# Editing a helical minibinder against a bacterial bAvd-like domain

The surface covered by the binder was a mostly helical face of a bacterial bAvd-like domain-containing protein. It combined a long strip of nonpolar side chains with polar and positively charged residues along its margins. The 90-residue minibinder laid its first helix along this strip, with its second helix alongside.

Target sequence: MKYPKIERYSLGQMTQAKILELVECVLTASSTPERSRVEILFRASALLDLVKLQIRLGYEVQALNEKYYLTLQTKLQEIGKMLGGWIKTTTKGAR

Starting binder: MSKDDDDDDDDKYERYAIRLIYALMDLMVYLIFVALDQAIKDAKDDGDDDPELIEPMRYLFRSIEPIYILKEIAKEIFKKDKDDDDDDDD

Predicted structure:
């Protein structure tokens, strides 16, 4: 069953907006001194978690088929590994 | 190699930042593809044209521009001289 068209596209729009916020956090972190960077990276992690939730919701409401959902999960996991690695390196130096 | 690690932290953080930017752009492009595929299927299923389809297409077009901007910023800031992405520019 299709979810109403406008609500599916609103969810997609919200997801893309959060991805852009995440990109902004990454850019800000790259230009921020290491001691202040960790807070920005934690915000990026929260945004990533929100994107993961939005993608799962898209699958739950049948706005995403299983193939698209699994591919998106793989991409999100790769992003999570990179962000997690950056957070670990930053917190090790900034503690 | 011993001397290369002696310099600033910019190389390390550039690697994290540029890899994340490319991965996020890849995610965004894929989401746009998914949205386009869904819009095409909705148009075929409906049989009549619904104004609601115009908004998804407008959103898709607006989403492409930020991706190009982010790609250019990443190239400018991080100097991809050392980072050969798999056929990214080719």
């Amino acid at each position: 069953m299709k979810y109403p068209k406008i609500e599916r596209y609103s969810l997609g729009q919200m997801t893309q907006a959060k991805i852009l916020e995440l990109v902004e956090c990454v850019l800000t972190a790259s230009s921020t001194p290491e001691r202040s960077r960790v807070e920005i990276l934690f915000r990026a992690s929260a945004l990533l978690d929100l994107v993961k939730l939005q993608i799962r919701l898209g699958y739950e409401v049948q706005a995403l088929n299983e193939k698209y959902y699994l591919t998106l999960q793989t991409k999100l996991q790769e992003i999570g590994k990179m962000l997690g690695g950056w957070i670990k390196t930053t917190t090790k130096g900034a503690r | 190699m011993s001397k290369d690690d002696d310099d600033d932290d910019d190389d390390k953080y550039e690697r994290y930042a540029i890899r994340l930017i490319y991965a996020l752009m890849d995610l965004m492009v894929y989401l746009i593809f998914v949205a386009l595929d869904q819009a095409i299927k909705d148009a075929k299923d409906d049989g009549d044209d619904d104004p609601e389809l115009i908004e998804p297409m407008r959103y898709l077009f607006r989403s492409i521009e930020p991706i190009y901007i982010l790609k250019e910023i990443a190239k400018e800031i991080f100097k991809k001289d050392k980072d050969d992405d798999d056929d990214d520019d080719d």

All structures and outcomes here were computed rather than measured, so any predicted effect on binding may be mistaken. Each trial applied one or more edits to the incumbent, the best design up to that point. Edits always refer to binder residues.

## 1. Y59M/I73K

Y59M/I73K left the ranking about where it started. In the binder's second helix, Y59 had rested against target G12, Q13 and Q16 and hydrogen-bonded to Q16, while I73 only grazed target L27. Neither replacement held a steady contact, which suggested that the tyrosine's interactions were dispensable in this setting. The starting design remained the incumbent.

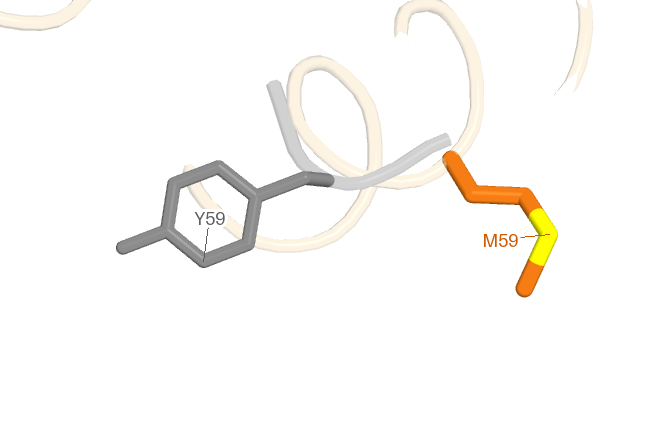
Y59M with the old binder overlaid on the new pose, the old side chain in gray and the new in orange; target residues, blue in close-ups, are too distant to appear. Only one of the repeated predictions is pictured each time, with dashes for its possible hydrogen bonds; the text goes by what most predictions agree on, which may be fewer bonds.

## 2. Y13Q/Y16H/I32T

These three edits in the first helix gave a predicted gain. Binder Y13 had hydrogen-bonded to target E34 and leaned on R37 and W86; glutamine hydrogen-bonded to R37 and W86 instead. Binder H16 kept the tyrosine's contact with target W86, though not those with G85 and T89. At position 32, threonine formed a hydrogen bond with target Q16, which isoleucine had hardly reached.

Smaller polar side chains may have suited these margins better, but no edit could be credited separately. All three were carried forward.

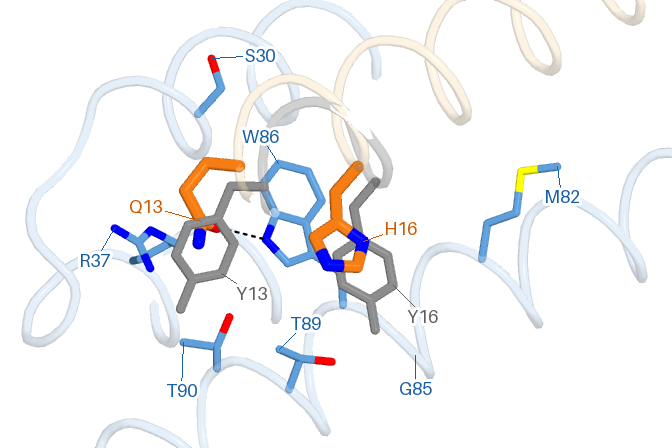
Y13Q/Y16H among target S30, R37, M82, G85, W86, T89 and T90.

## 3. V34I

V34I made no appreciable difference to predicted binding. Valine in the first helix touched target Y68, and isoleucine, larger by one carbon, also reached L64 and L72. The wider nonpolar contact brought no evident benefit, and the incumbent kept valine.

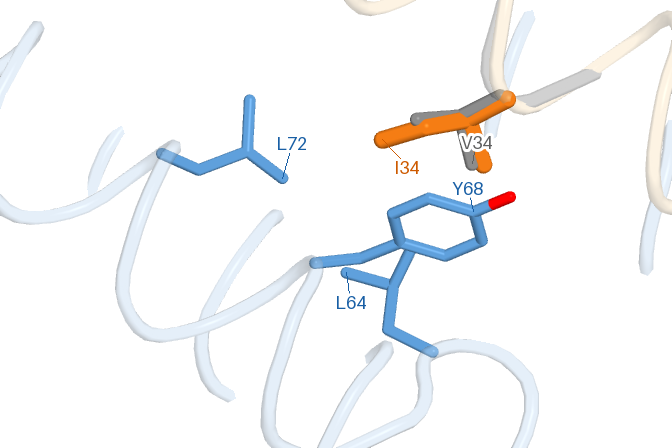
V34I beside target L64, Y68 and L72.

## 4. L27K

L27K was strongly disfavored by the calculation. Binder L27, in the middle of the interface, had nestled against target I19, K75 and I79. The lysine variant could not be placed on the target with confidence, so its contacts were unknown. A likely explanation was the cost of burying a positive charge among nonpolar groups and next to another lysine. Leucine stayed.

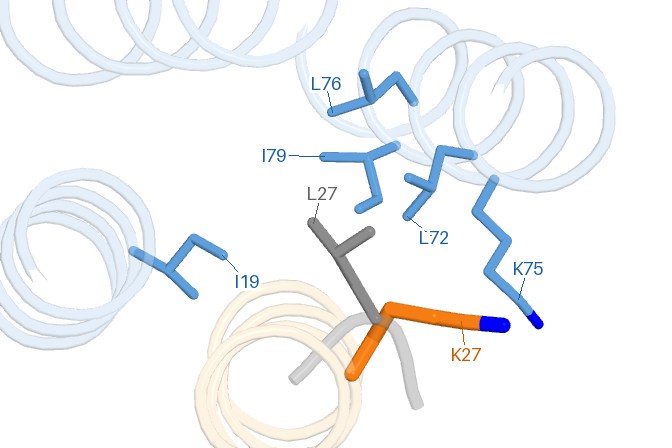
L27K overlaid on the earlier design's pose, with target I19, L72, K75, L76 and I79.

## 5. M28Q

With M28Q, the design ranked about level with the incumbent. Methionine in the first helix lay across target Q16, I19 and L20. Glutamine gave up L20, kept the other contacts and added hydrogen bonding with Q16 that involved backbone atoms. Polar interactions may have offset the lost nonpolar contact at this mixed site. The edit was not retained.

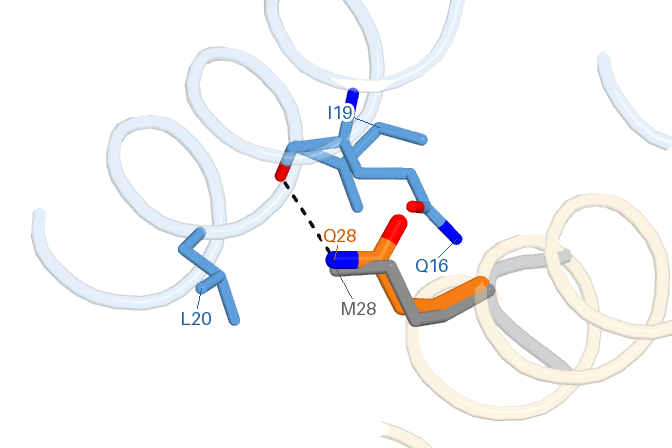
M28Q facing target Q16, I19 and L20.

## 6. P56Q

The P56Q variant was predicted to bind better. Proline in the second helix had only brushed target Y9, whereas glutamine settled against that ring and hydrogen-bonded to target Q13. Binder D50 also regained a salt bridge with target K5.

The longer, polar side chain plausibly suited these aromatic and amide neighbors. Removing proline, which lacks a backbone NH, may also have steadied the helix. This variant became the incumbent.

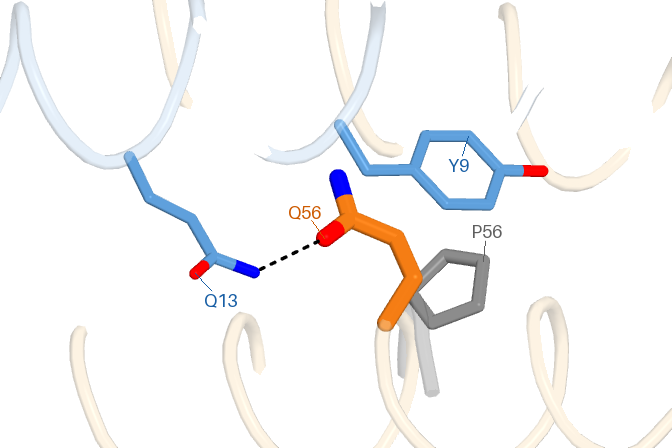
P56Q next to target Y9 and Q13.

## 7. V34I

Tried on the new incumbent, V34I again had a neutral outcome. Isoleucine extended the contact from target Y68 to L64 and L72, as before. There appeared to be room for the extra carbon but little need for it, and valine remained.

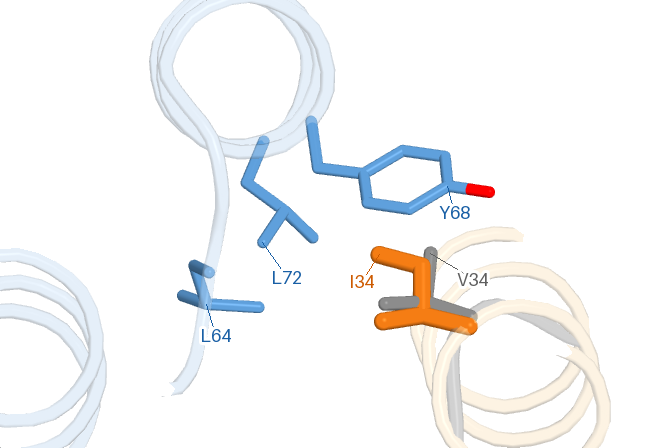
V34I in the binder carrying Q56, with target L64, Y68 and L72.

## 8. Y30M/D46S

Y30M/D46S produced a predicted loss. In the first helix, M30 touched the same target residues as the tyrosine had: Y68, T71, L72 and K75. Farther along, D46 had formed a salt bridge with target K5, which the neutral serine scarcely reached. Binder V34 picked up a contact with target L64.

The missing charge pair was a plausible cause, although methionine could also have fitted less well against the same neighbors. Both edits were dropped.

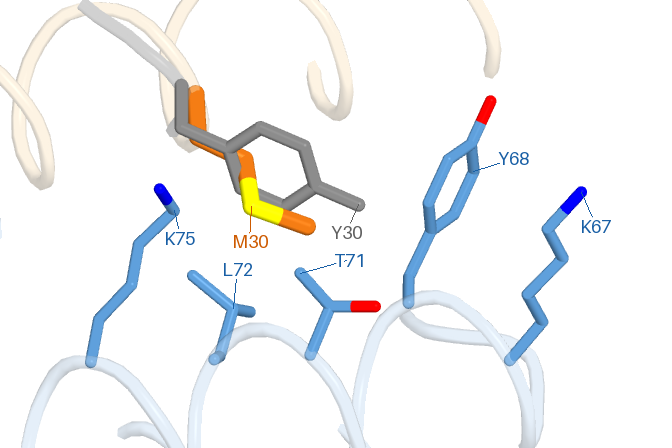
Y30M against target K67, Y68, T71, L72 and K75.

## 9. I21Q/V34A/Y59H

The I21Q/V34A/Y59H variant ranked lower. Binder I21 had contacted target V26 and L27, and glutamine kept only L27. A34 still touched target Y68, but H59 lost the tyrosine's contacts with target Q13 and Q16.

The pose also shifted. Binder L27, L31 and Q38 gained contacts with target L76, L64 and A63, respectively, while binder D42 and D46 lost their hold on target K5, and D42 its hydrogen bond to Y9. Placing an amide on the nonpolar strip may have contributed, but the three edits could not be separated. None was kept.

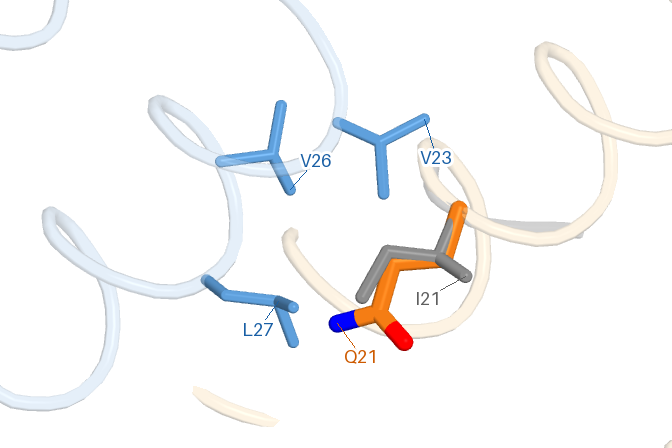
I21Q near target V23, V26 and L27.

## 10. M28E

Predicted binding was essentially unchanged by M28E. Glutamate lay against target Q16, I19 and L20, as methionine had, while binder Y59 lost its hydrogen bond to Q16. Position 28 seemed to tolerate a charge, perhaps because the carboxylate could stay near solvent while the carbon chain touched the target. The incumbent stood.

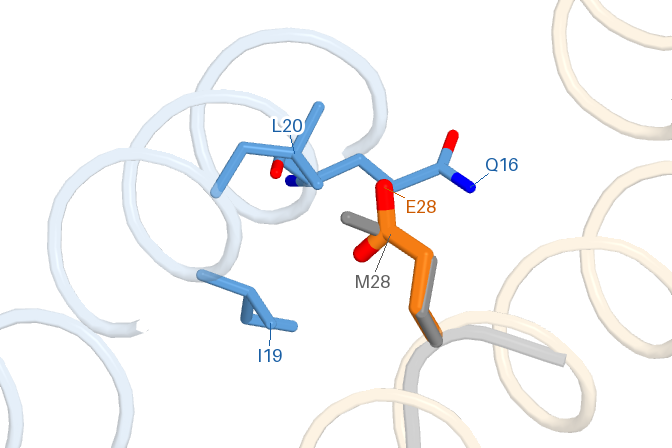
M28E alongside target Q16, I19 and L20.

## 11. Y30A/V34I

The calculation showed no clear preference between Y30A/V34I and the incumbent. Alanine kept only target K75 of the tyrosine's partners, while I34 touched Y68 and L72, covering part of the surface left behind. Either the ring mattered little or isoleucine compensated for it. This also made D46S the likelier source of the loss in trial 8, without proving it. Neither edit was adopted.

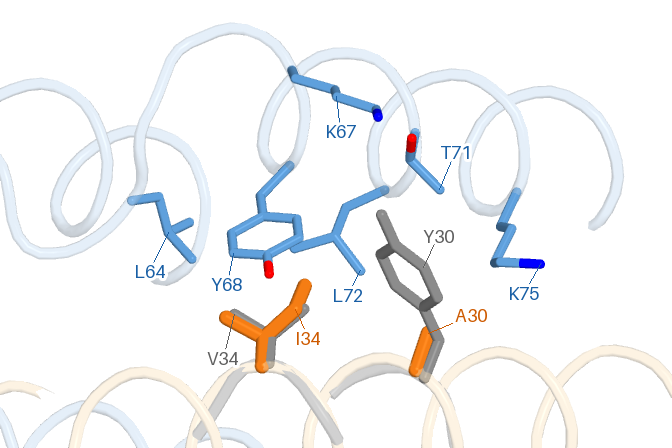
Y30A/V34I with target L64, K67, Y68, T71, L72 and K75.

## 12. M28F/P66E

M28F/P66E ranked higher than the incumbent. Phenylalanine kept methionine's partners, target Q16, I19 and L20. In the second helix, P66 had no steady contact at this stage, and glutamate reached target L20. Elsewhere, binder Q13 gained packing against target W86 and binder I73 against target L27, while Y59 lost its hydrogen bond to target Q16.

A broad, rigid ring may have covered the patch more fully, and replacing another proline may have helped the helix. Their contributions were not isolated, and both edits passed into the new incumbent.

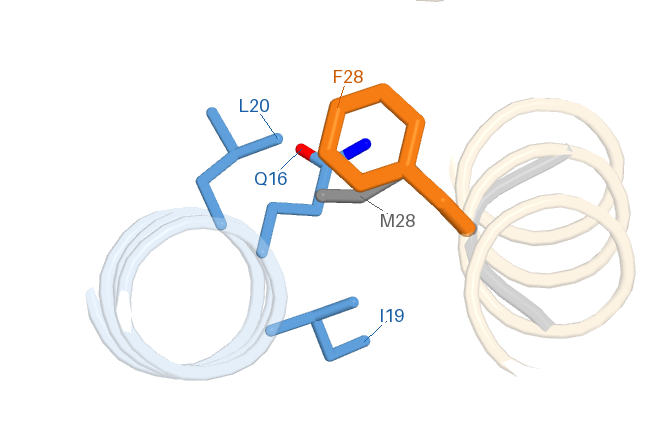
M28F over target Q16, I19 and L20.

## 13. D26S/V34I

Neither a predicted gain nor a loss followed from D26S/V34I. In the first helix, serine replaced the salt bridge from D26 to target K75 with a hydrogen bond, and I34 again reached target L64, Y68 and L72. Binder F28, L31 and Y59 gained interactions with target Q16, while Y59 lost a hydrogen bond to the backbone of target Q13. A neutral polar partner appeared adequate for K75 in this combination. The incumbent was unchanged.

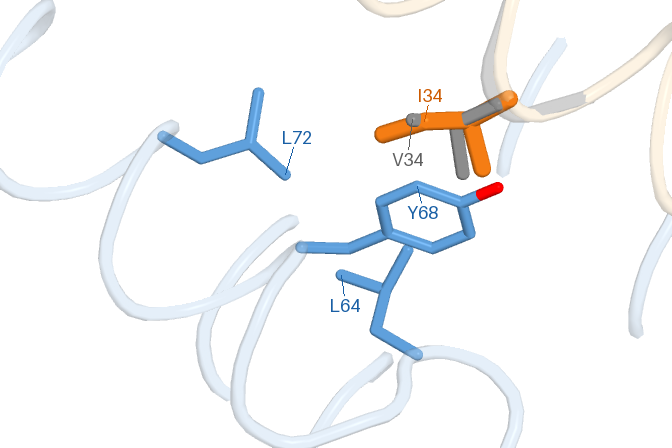
V34I in the D26S/V34I variant, with target L64, Y68 and L72.

## 14. D89A

D89A ranked much the same as the incumbent. Position 89 lay in the binder's acidic tail, where neither aspartate nor alanine made a lasting contact with the target. Removing a charge outside the interface apparently mattered little, and aspartate stayed.

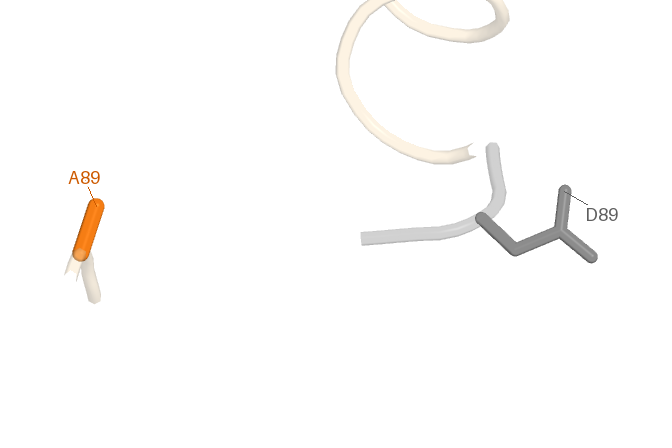
D89A with the old binder overlaid on the new pose and no target residue near enough to draw.

## 15. I77V

The calculation was indifferent to I77V. Both side chains, late in the second helix, only skimmed target L27. Trimming a carbon from so marginal a contact probably changed little, and the edit was set aside.

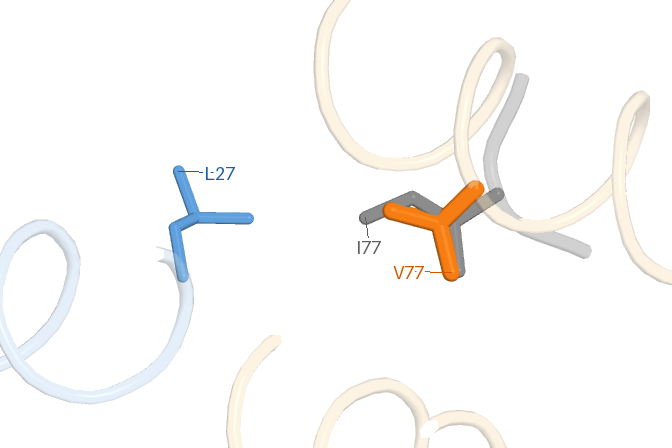
I77V near target L27.

## 16. Q38K/Y59N

Q38K/Y59N was predicted to bind far worse. In the first helix, Q38 had made only glancing contact with target R8 and A63. Lysine pressed against target R8 and Y9, bringing two positive charges close together. N59 lost the tyrosine's packing and backbone hydrogen bond with target Q13.

The salt bridges from binder D42 to target R8 and from D50 to K5 disappeared, as did packing between binder Q13 and target W86. New contacts from binder F28 and L31 around target T15 and Q16 evidently did not compensate. Charge repulsion and the loss of the ring were both possible causes. The pair was discarded.

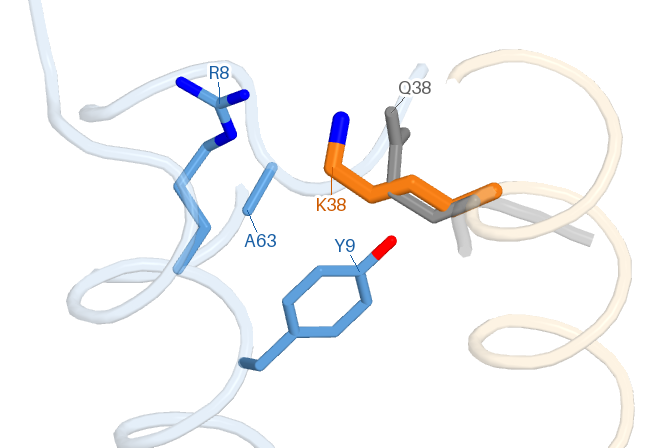
Q38K in the Q38K/Y59N variant, with target R8, Y9 and A63.

## 17. Q38K

Q38K alone ranked about even with the incumbent. This time lysine stayed at the fringe of target R8, Y9 and A63. Binder D46, D50 and E52 formed salt bridges with R8, while D42 and D46 lost contacts with target K5, and binder D9 lost its salt bridge to target R37.

The large loss in trial 16 therefore pointed to Y59N, alone or combined with K38. Lost contacts at position 59 were not a full explanation, since methionine had lost them without penalty in trial 1, in an earlier background. Asparagine's weaker tendency to form helices may have mattered. Q38 was kept.

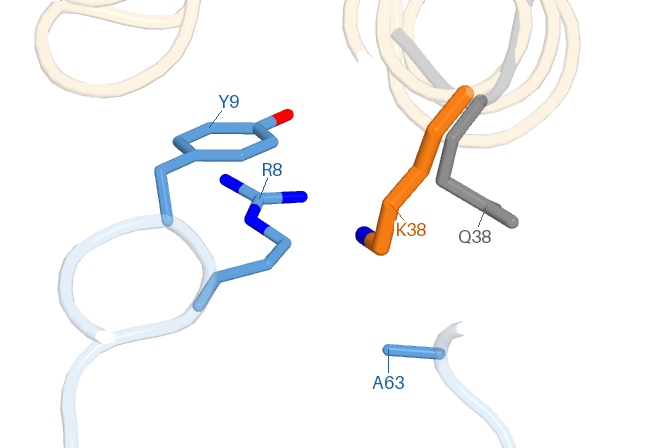
Q38K as a single edit, with target R8, Y9 and A63.

## The final design

The best design came from trial 12 and carried Y13Q/Y16H/M28F/I32T/P56Q/P66E. It ranked far higher than the start, and its interface was predicted with confidence.

Final binder: MSKDDDDDDDDKQERHAIRLIYALMDLFVYLTFVALDQAIKDAKDDGDDDPELIEQMRYLFRSIEEIYILKEIAKEIFKKDKDDDDDDDD

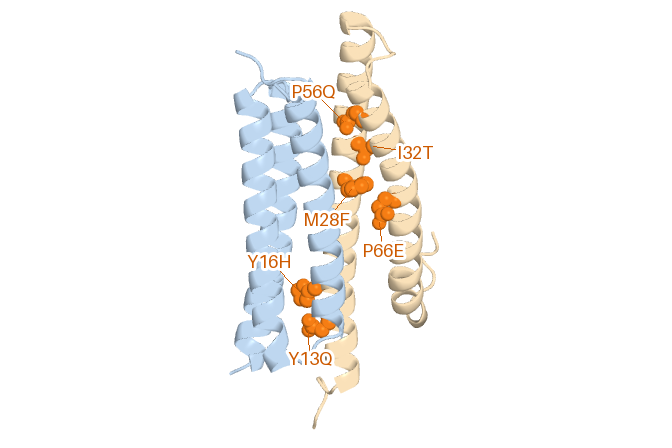
The final complex, with the target in pale blue, the binder in pale orange and side chains that differ from the start as orange spheres.

## What this target wants from a binder

The predictions favored a nonpolar core on the first helix. Binder L20, I21, A23, L24 and L27 covered the strip formed by target I19, L22, V23, V26, L27, I79, M82, L83 and W86, although most were never varied. Position 28 tolerated polar side chains, but the best design placed phenylalanine there. Binder Y30, L31, F33 and V34 continued the cover toward target Y68 and L72, where extra bulk at position 34 brought no predicted gain.

At the margins, the favored design used polar side chains: binder Q13 and H16 by target W86, T32 by target Q16, and Q56 by target Y9 and Q13. Of these, only Q56 was tested alone. Binder D9, D26, D42, D46 and D50 paired with target R37, K75, R8 and K5, though a hydrogen bond appeared sufficient at K75. Glutamine and glutamate were favored over the prolines at positions 56 and 66, the latter only in company with F28.

The clearest thing to avoid was a positive charge at binder position 27. With less certainty, the predictions also argued against a polar residue at 21, removing the acid at 46, and asparagine at 59, especially alongside a lysine facing target R8.